A lone tryptophan sat between a helical face and a glycine-containing, largely hydrophobic loop at the binding site of the target, a phage gp6-like head-tail connector protein from Campylobacter.

Target sequence: MKLEILEGGDALFLTLDEVKSWLRVIGDEEDGLLKSLILAAEQFFENHTDRVLMPKKFRATFLNEAAILPKSPVIQISKPQNASVLWDRQTAQILGMTSGEVEFRAGYETIPQIIKIWALNKIASWYENRENVAVGTIVSKFDKSHIDVVLDQFKVRRF

The starting design, an 88-residue helical minibinder: SKLKKFAKKFNFDSDDDEEIDEQVDLLIDAIKEFAKTRDITEFQEILENVDKDDIKKLFKKVGKRLKKNGQKKLLYYLRAITILLFYN

Here is the predicted structure of the unmutated complex.
């Protein structure tokens, strides 16, 4: 199976104002760092859960395999039209296909607040260690796994 | 991977500007690929083969190049990659 991103992924899922309010940051001096923290939180969520956060359009290409869409939550399947779809929660399989292309959108059209609060807490943790991030020093003193446990409810189960 | 192969050849004590520029260019290409694919695997493979302090020095050189060239979006991705590699 081959996967391509066709559209999306350019917008930040949290605004700078949201992050600044959470961190009590004044001014624009740290905007670059804050943007990097937002990007990292988005990628962390997607790597941890196998879910897409900001909506994107994908093309999946299948070759002699079950056509299980590899990204969720699935918003819309635009190709093929009128496909028979097996839904498992927010994941999808195209029935009757073992080879071919599927074009679909996945992500959260409205991001659940619990994900936003998790992200703000994760960003705050990285921000508290920003001195080390800016100079590239490795500091692995903090076990942050306890704040990430809330993400387990969003993990994708594989067929 | 292309980057993993180059990691074994990196000369972190080099004074050769041309060799350093090649290493920086390779990393910039990898950052561009991460921006498209959102797959961190290539950078994780570097960590398996190269000392973390050497990687940080090279990332600093990449960051300076991106800042000088006004490539702000790639600079944000470089910092995000750094966080994902070192603060997970």
């Amino acid at each position: 199976m081959k996967l391509e991103i066709l559209e999306g992924g350019d917008a930040l899922f949290l605004t700078l104002d949201e992050v600044k309010s959470w961190l009590r940051v004044i001014g624009d001096e740290e905007d670059g760092l804050l943007k990097s923290l937002i990007l990292a939180a988005e990628q962390f969520f997607e790597n941890h859960t196998d879910r897409v956060l900001m909506p994107k359009k994908f093309r999946a290409t299948f070759l002699n395999e079950a056509a299980i869409l590899p990204k969720s939550p699935v918003i819309q399947i635009s190709k093929p039209q009128n496909a028979s779809v097996l839904w498992d929660r927010q994941t999808a399989q195209i029935l009757g296909m073992t080879s071919g292309e599927v074009e679909f959108r996945a992500g959260y059209e409205t991001i659940p607040q619990i994900i936003k609060i998790w992200a703000l807490n994760k960003i705050a943790s990285w921000y508290e260690n920003r001195e080390n991030v800016a100079v590239g020093t490795i500091v692995s003193k903090f076990d942050k796994s306890h704040i990430d446990v809330v993400l387990d409810q969003f993990k994708v189960r594989r067929f | 991977s292309k980057l993993k192969k180059f990691a074994k050849k990196f000369n972190f004590d080099s004074d050769d500007d041309e060799e350093i520029d090649e290493q920086v260019d390779l990393l910039i290409d990898a950052i561009k690929e991460f921006a498209k694919t959102r797959d961190i695997t290539e950078f994780q493979e570097i960590l398996e083969n190269v000392d973390k302090d050497d990687i940080k020095k090279l990332f600093k050189k990449v960051g300076k190049r991106l800042k000088k060239n006004g490539q702000k979006k790639l600079l944000y991705y470089l910092r995000a990659i750094t966080i994902l590699l070192f603060y997970n």

All structures and binding effects here were inferred by computation, not observed in experiments. Each trial mutated the parent, meaning the best design so far, and was compared with it.

## Trial 1: L84Q

Binder L84, in helix 5, rested against target Q43 and F44. With L84Q, predicted binding deteriorated sharply, and the parent was kept. No reliable complex emerged, perhaps because a polar amide is costly to bury beside a phenylalanine ring.

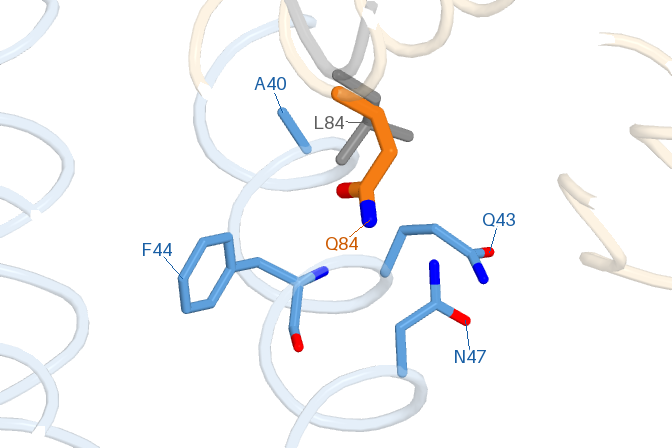
L84Q near target Q43 and F44, with the old side chain gray, the new one orange and target residues blue. Each close-up shows one of several predicted models, with close polar atoms joined by dashes; the description keeps to bonds found in a majority of the models.

## Trial 2: R38N

Binder loop residue R38 formed a salt bridge with target E42, hydrogen-bonded to the G9 backbone, and met Q43 through packing and a backbone hydrogen bond. Computed affinity following R38N turned out far lower, and the mutation was dropped. The variant could not be placed with confidence; short, neutral asparagine probably made a poor substitute for a long cation near E42.

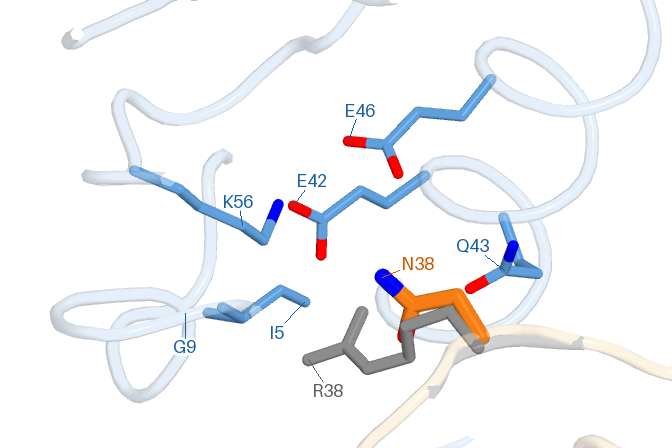
R38N laid onto the parent's pose, near target G9, E42 and Q43.

## Trial 3: F34Y and R38K

Binder F34, in helix 2, leaned on target Q43, while R38 engaged G9, E42 and Q43. Computationally, the binder carrying F34Y and R38K bound comparably to the parent, which stayed. Y34 added a hydrogen bond to Q43, whereas K38 kept only its backbone bond to that residue. This salt bridge thus seemed dispensable, either because the retained charge sufficed or because the tyrosine compensated.

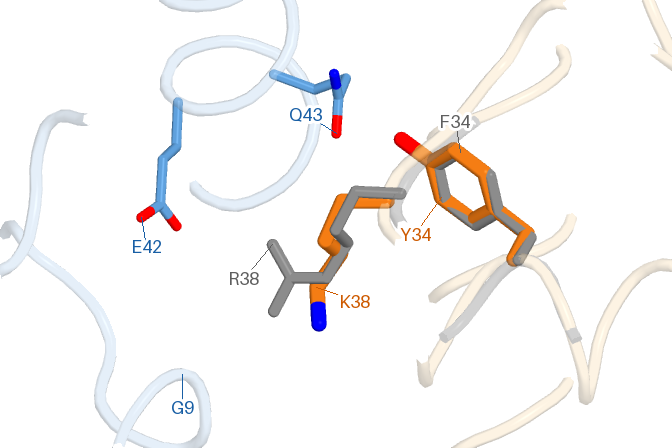
F34Y and R38K beside target G9, E42 and Q43.

## Trial 4: L75F

Binder L75, in helix 5, only grazed target S36. The L75F variant was predicted to bind more tightly and became the parent. F75 lay against target V135, and binder R79 gained contacts with target G32, L33 and V135, although binder Y87 lost a hydrogen bond to the target tryptophan, W126. The larger ring plausibly reached hydrophobic surface that leucine had missed.

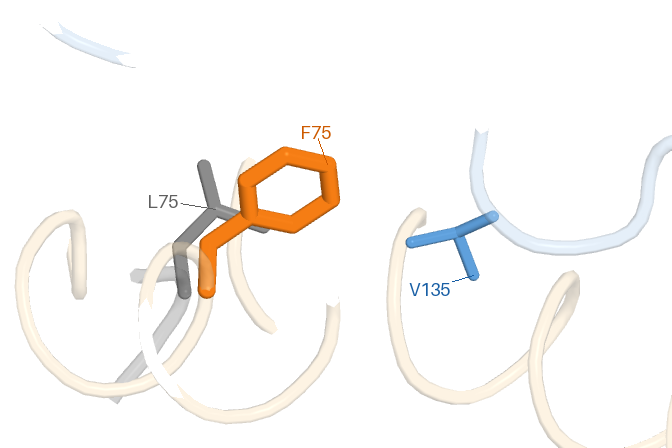
L75F beside target V135.

## Trial 5: A80F

Binder A80, in helix 5, nestled against target L39 and A40. With A80F, modelled binding deteriorated greatly, so alanine stayed. No dependable arrangement was found, suggesting that the closely apposed helices left room for a methyl group but not a ring.

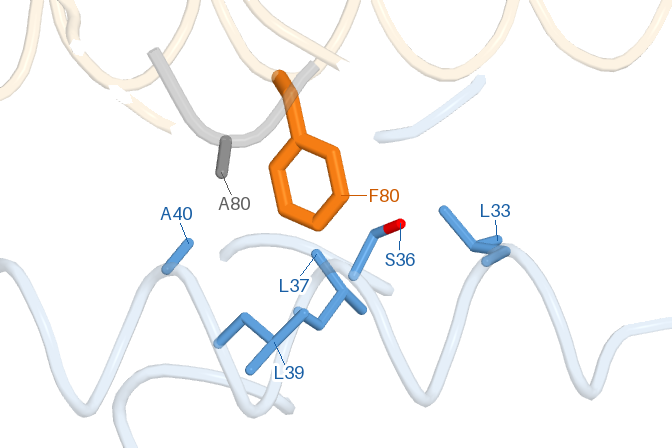
A80F among target S36, L37, L39 and A40.

## Trial 6: R38L and F59L

Binder R38 contacted target G9, E42 and Q43, close to the like charge of target K56; binder F59, in helix 4, skimmed V135. Predicted affinity following R38L and F59L turned out much lower, and both were discarded. No credible complex remained. Losing the charge near E42 was a likely cause, though F59L may have contributed.

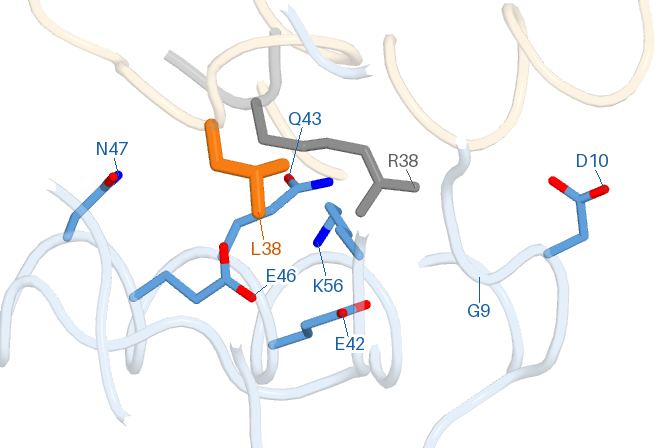
R38L near target G9, E42, Q43 and K56.

## Trial 7: K56A and T82S

Binder K56, in helix 4, brushed target G136, T137 and V139, while T82, in helix 5, brushed A134 and V135. Computationally, the binder carrying K56A and T82S bound better than the parent and replaced it. A56 settled against target G136 and I138, and S82 hydrogen-bonded to the G136 backbone. Binder K52 and F59 also gained packing on target I138 and V135, respectively. Smaller side chains may have let the loop approach, but neither mutation was tested alone.

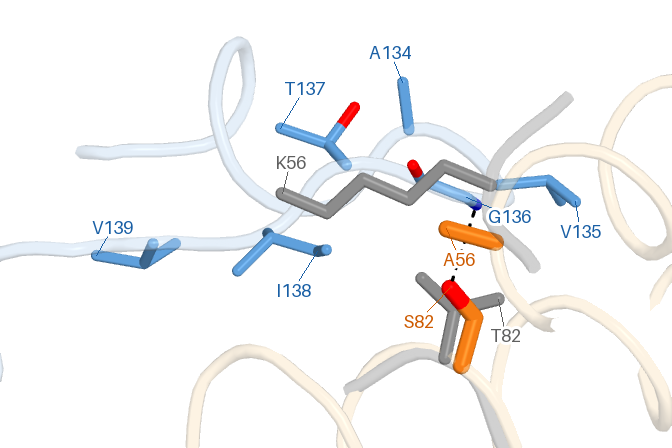
K56A and T82S along the target loop from A134 to V139.

## Trial 8: F59N

Binder F59 now pressed against target V135. The F59N variant was predicted to bind far more loosely and was set aside. N59 scarcely reached target G136, binder A56 lost its packing there, and binder R79 and A80 lost interactions with target S36. Such scattered losses suggested that the ring helped support the binder's helices, beyond touching the target.

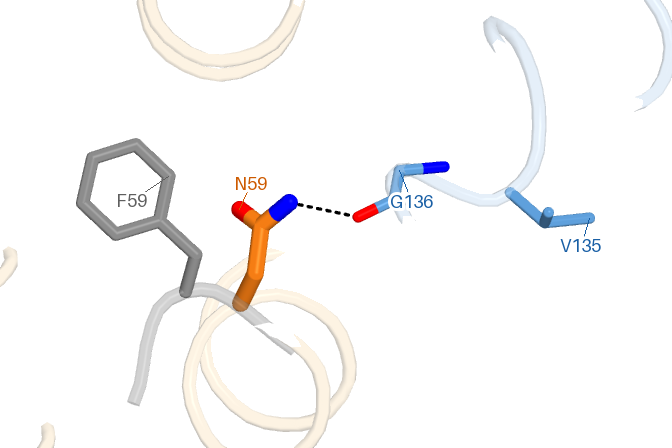
F59N beside target V135 and G136.

## Trial 9: L26A, A56K and R79I

Binder L26, in helix 2, had no lasting target contact, and A56 lay against target G136 and I138. R79, in helix 5, hydrogen-bonded to target G32 and S36 and stretched across L33 and V135. With L26A, A56K and R79I, predicted binding deteriorated severely, leaving the parent in place. No trustworthy complex was obtained. Isoleucine lacks arginine's reach and hydrogen-bond donors, but crowding at position 56 or a weakened binder core could also have mattered.

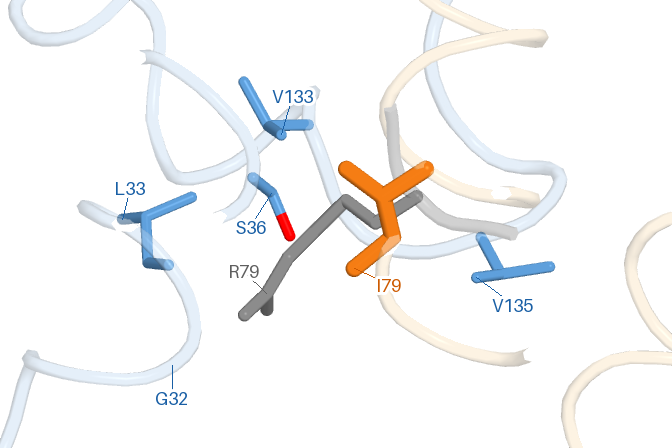
R79I among target G32, L33, S36 and V135.

## Trial 10: A56E and L78M

Binder A56 touched target G136 and I138, and L78, in helix 5, touched V135. Computed affinity following A56E and L78M turned out essentially unchanged, and neither was kept. E56 lay along target T137 and I138 and hydrogen-bonded to the I138 backbone, while M78 had no steady partner. Binder K60 and R79 gained hydrogen bonds to the loop as F59 and F75 lost their packing on V135, so polar gains may have offset hydrophobic losses.

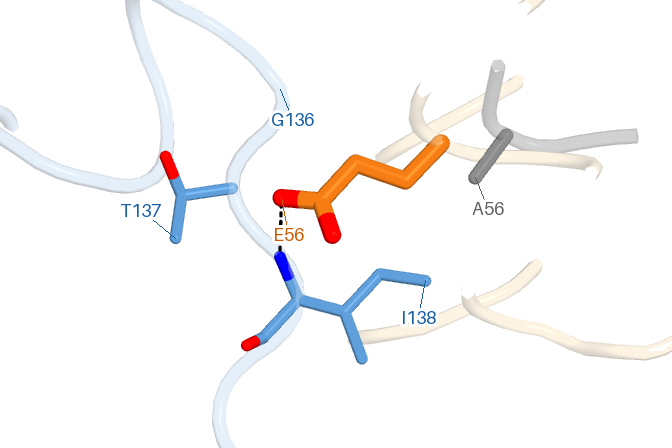
A56E beside target G136, T137 and I138.

## Trial 11: N49D and Y77S

Binder N49, in helix 3, made no consistent target contact, while Y77, in helix 5, rested on target L39. Computationally, the binder carrying N49D and Y77S bound more favorably, and it became the parent. D49 still had no stable target partner, S77 hardly met L39, and binder F59 lost its packing on target V135. The contacts did not explain the gain.

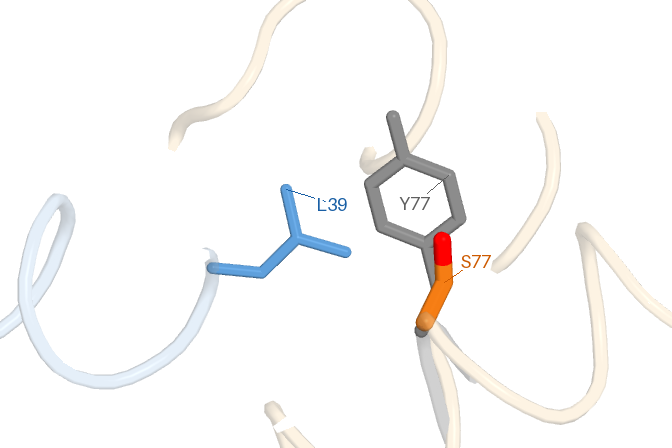
Y77S beside target L39.

## Trial 12: R38L and A80T

Binder R38 now paired with target E42, hydrogen-bonded to A11 and Q43, and lay against L39 and K56. Binder A80 fitted against target S36, L39 and A40. The variant with R38L and A80T was predicted to bind much more weakly and was rejected. Its placement was uncertain. Leucine again removed the charge, and branched threonine may have crowded the target helix; either could have been responsible.

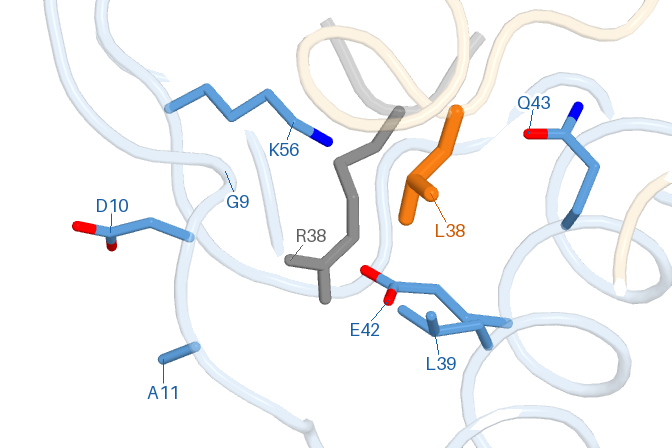
R38L near target A11, L39, E42, Q43 and K56.

## Trial 13: R38Q, K60Y and F86W

Binder R38 held the same partners, and K60, in helix 4, touched target G136. F86, in helix 5, covered target G136 and I138 and shared a backbone-to-backbone hydrogen bond with V139. With R38Q, K60Y and F86W, modelled binding deteriorated steeply, and the parent stood. No convincing complex resulted, possibly owing to lost positive charge, added bulk against the loop, or both.

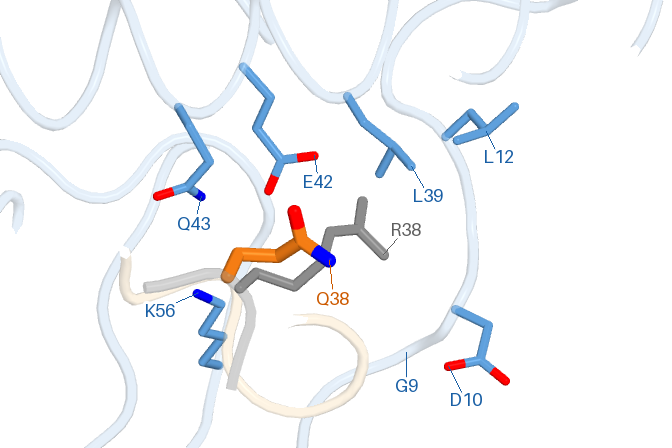
R38Q laid onto the parent's pose, near target L39, E42 and Q43.

## Trial 14: S77Y and S82T

Binder S77 lightly touched target L39, and S82 hydrogen-bonded to the G136 backbone. Predicted affinity following the reversions S77Y and S82T turned out far lower, so both serines stayed. Y77 regained its packing on L39, but binder R38 lost its own, and binder T37 lost contacts with target I5 and K56. T82 touched G136 without the hydrogen bond. Tyrosine may have displaced R38, or threonine's methyl group may have misdirected its hydroxyl.

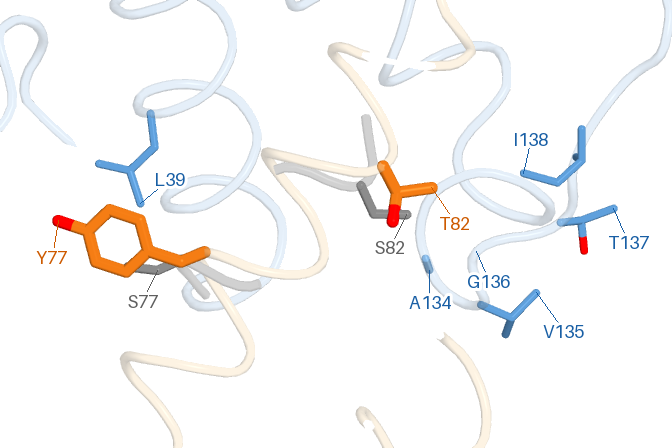
S77Y and S82T with target L39 and the loop from A134 to I138.

## Trial 15: Q44K, I55L and K73E

Binder Q44, in helix 3, grazed target N47; I55, in helix 4, lacked a steady target contact; and K73, in helix 5, formed a salt bridge with target D10. Computationally, the binder carrying Q44K, I55L and K73E bound better than the parent, and all three were kept. K44 lay against N47, L55 remained without a target partner, and E73 formed a salt bridge with target K35. Binder R38, I40 and F59 gained contacts with target K56, Q43 and V135, respectively. The new charge pairing may have seated the binder better, though no mutation was isolated.

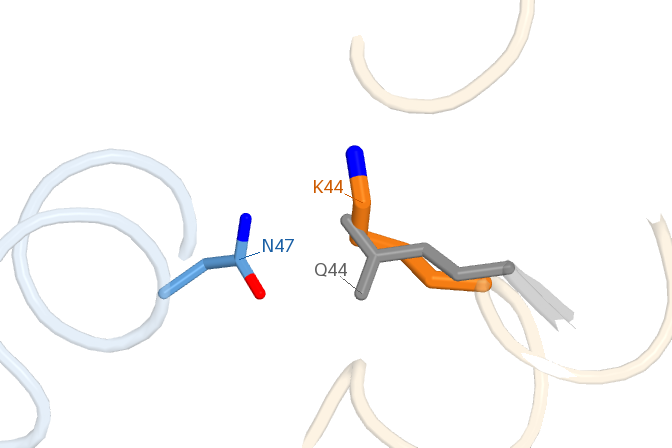
Q44K beside target N47.

## The resulting design

The best design came from trial 15 and carried Q44K, N49D, I55L, K56A, K73E, L75F, Y77S and T82S. It was predicted to bind far better than the start, with a confidently modelled interface.

Final sequence: SKLKKFAKKFNFDSDDDEEIDEQVDLLIDAIKEFAKTRDITEFKEILEDVDKDDLAKLFKKVGKRLKKNGQKELFYSLRAISILLFYN

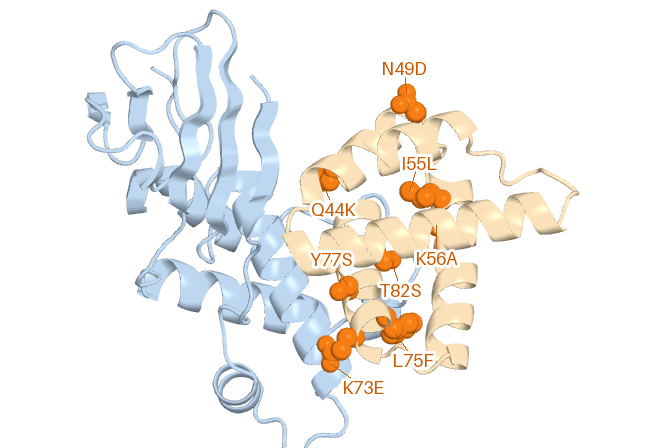
The final complex, with the target pale blue, the binder pale orange and side chains that differ from the start as orange spheres.

## What the target wanted

The predictions favored an interface carried by binder helix 5. They preferred a small A80 against the target helix, a hydrophobic L84 beside target F44 and an aromatic F75 on target V135. Binder R79 spanned helix and loop, while I83 and Y87, never mutated, covered target W126.

Along the target loop, the favored designs retained F59 in helix 4 and combined A56 with a hydrogen-bonding S82, although glutamate at 56 was tolerated alongside L78M. Elsewhere they had a long, positive side chain at binder position 38 near target E42, a small S77 near target L39 and an acidic E73 facing target K35. Several of these preferences rested on combined mutations.

The predictions argued against bulk at binder position 80, polar amides at 59 or 84, neutral replacements at 38, and restoring Y77 and T82 together.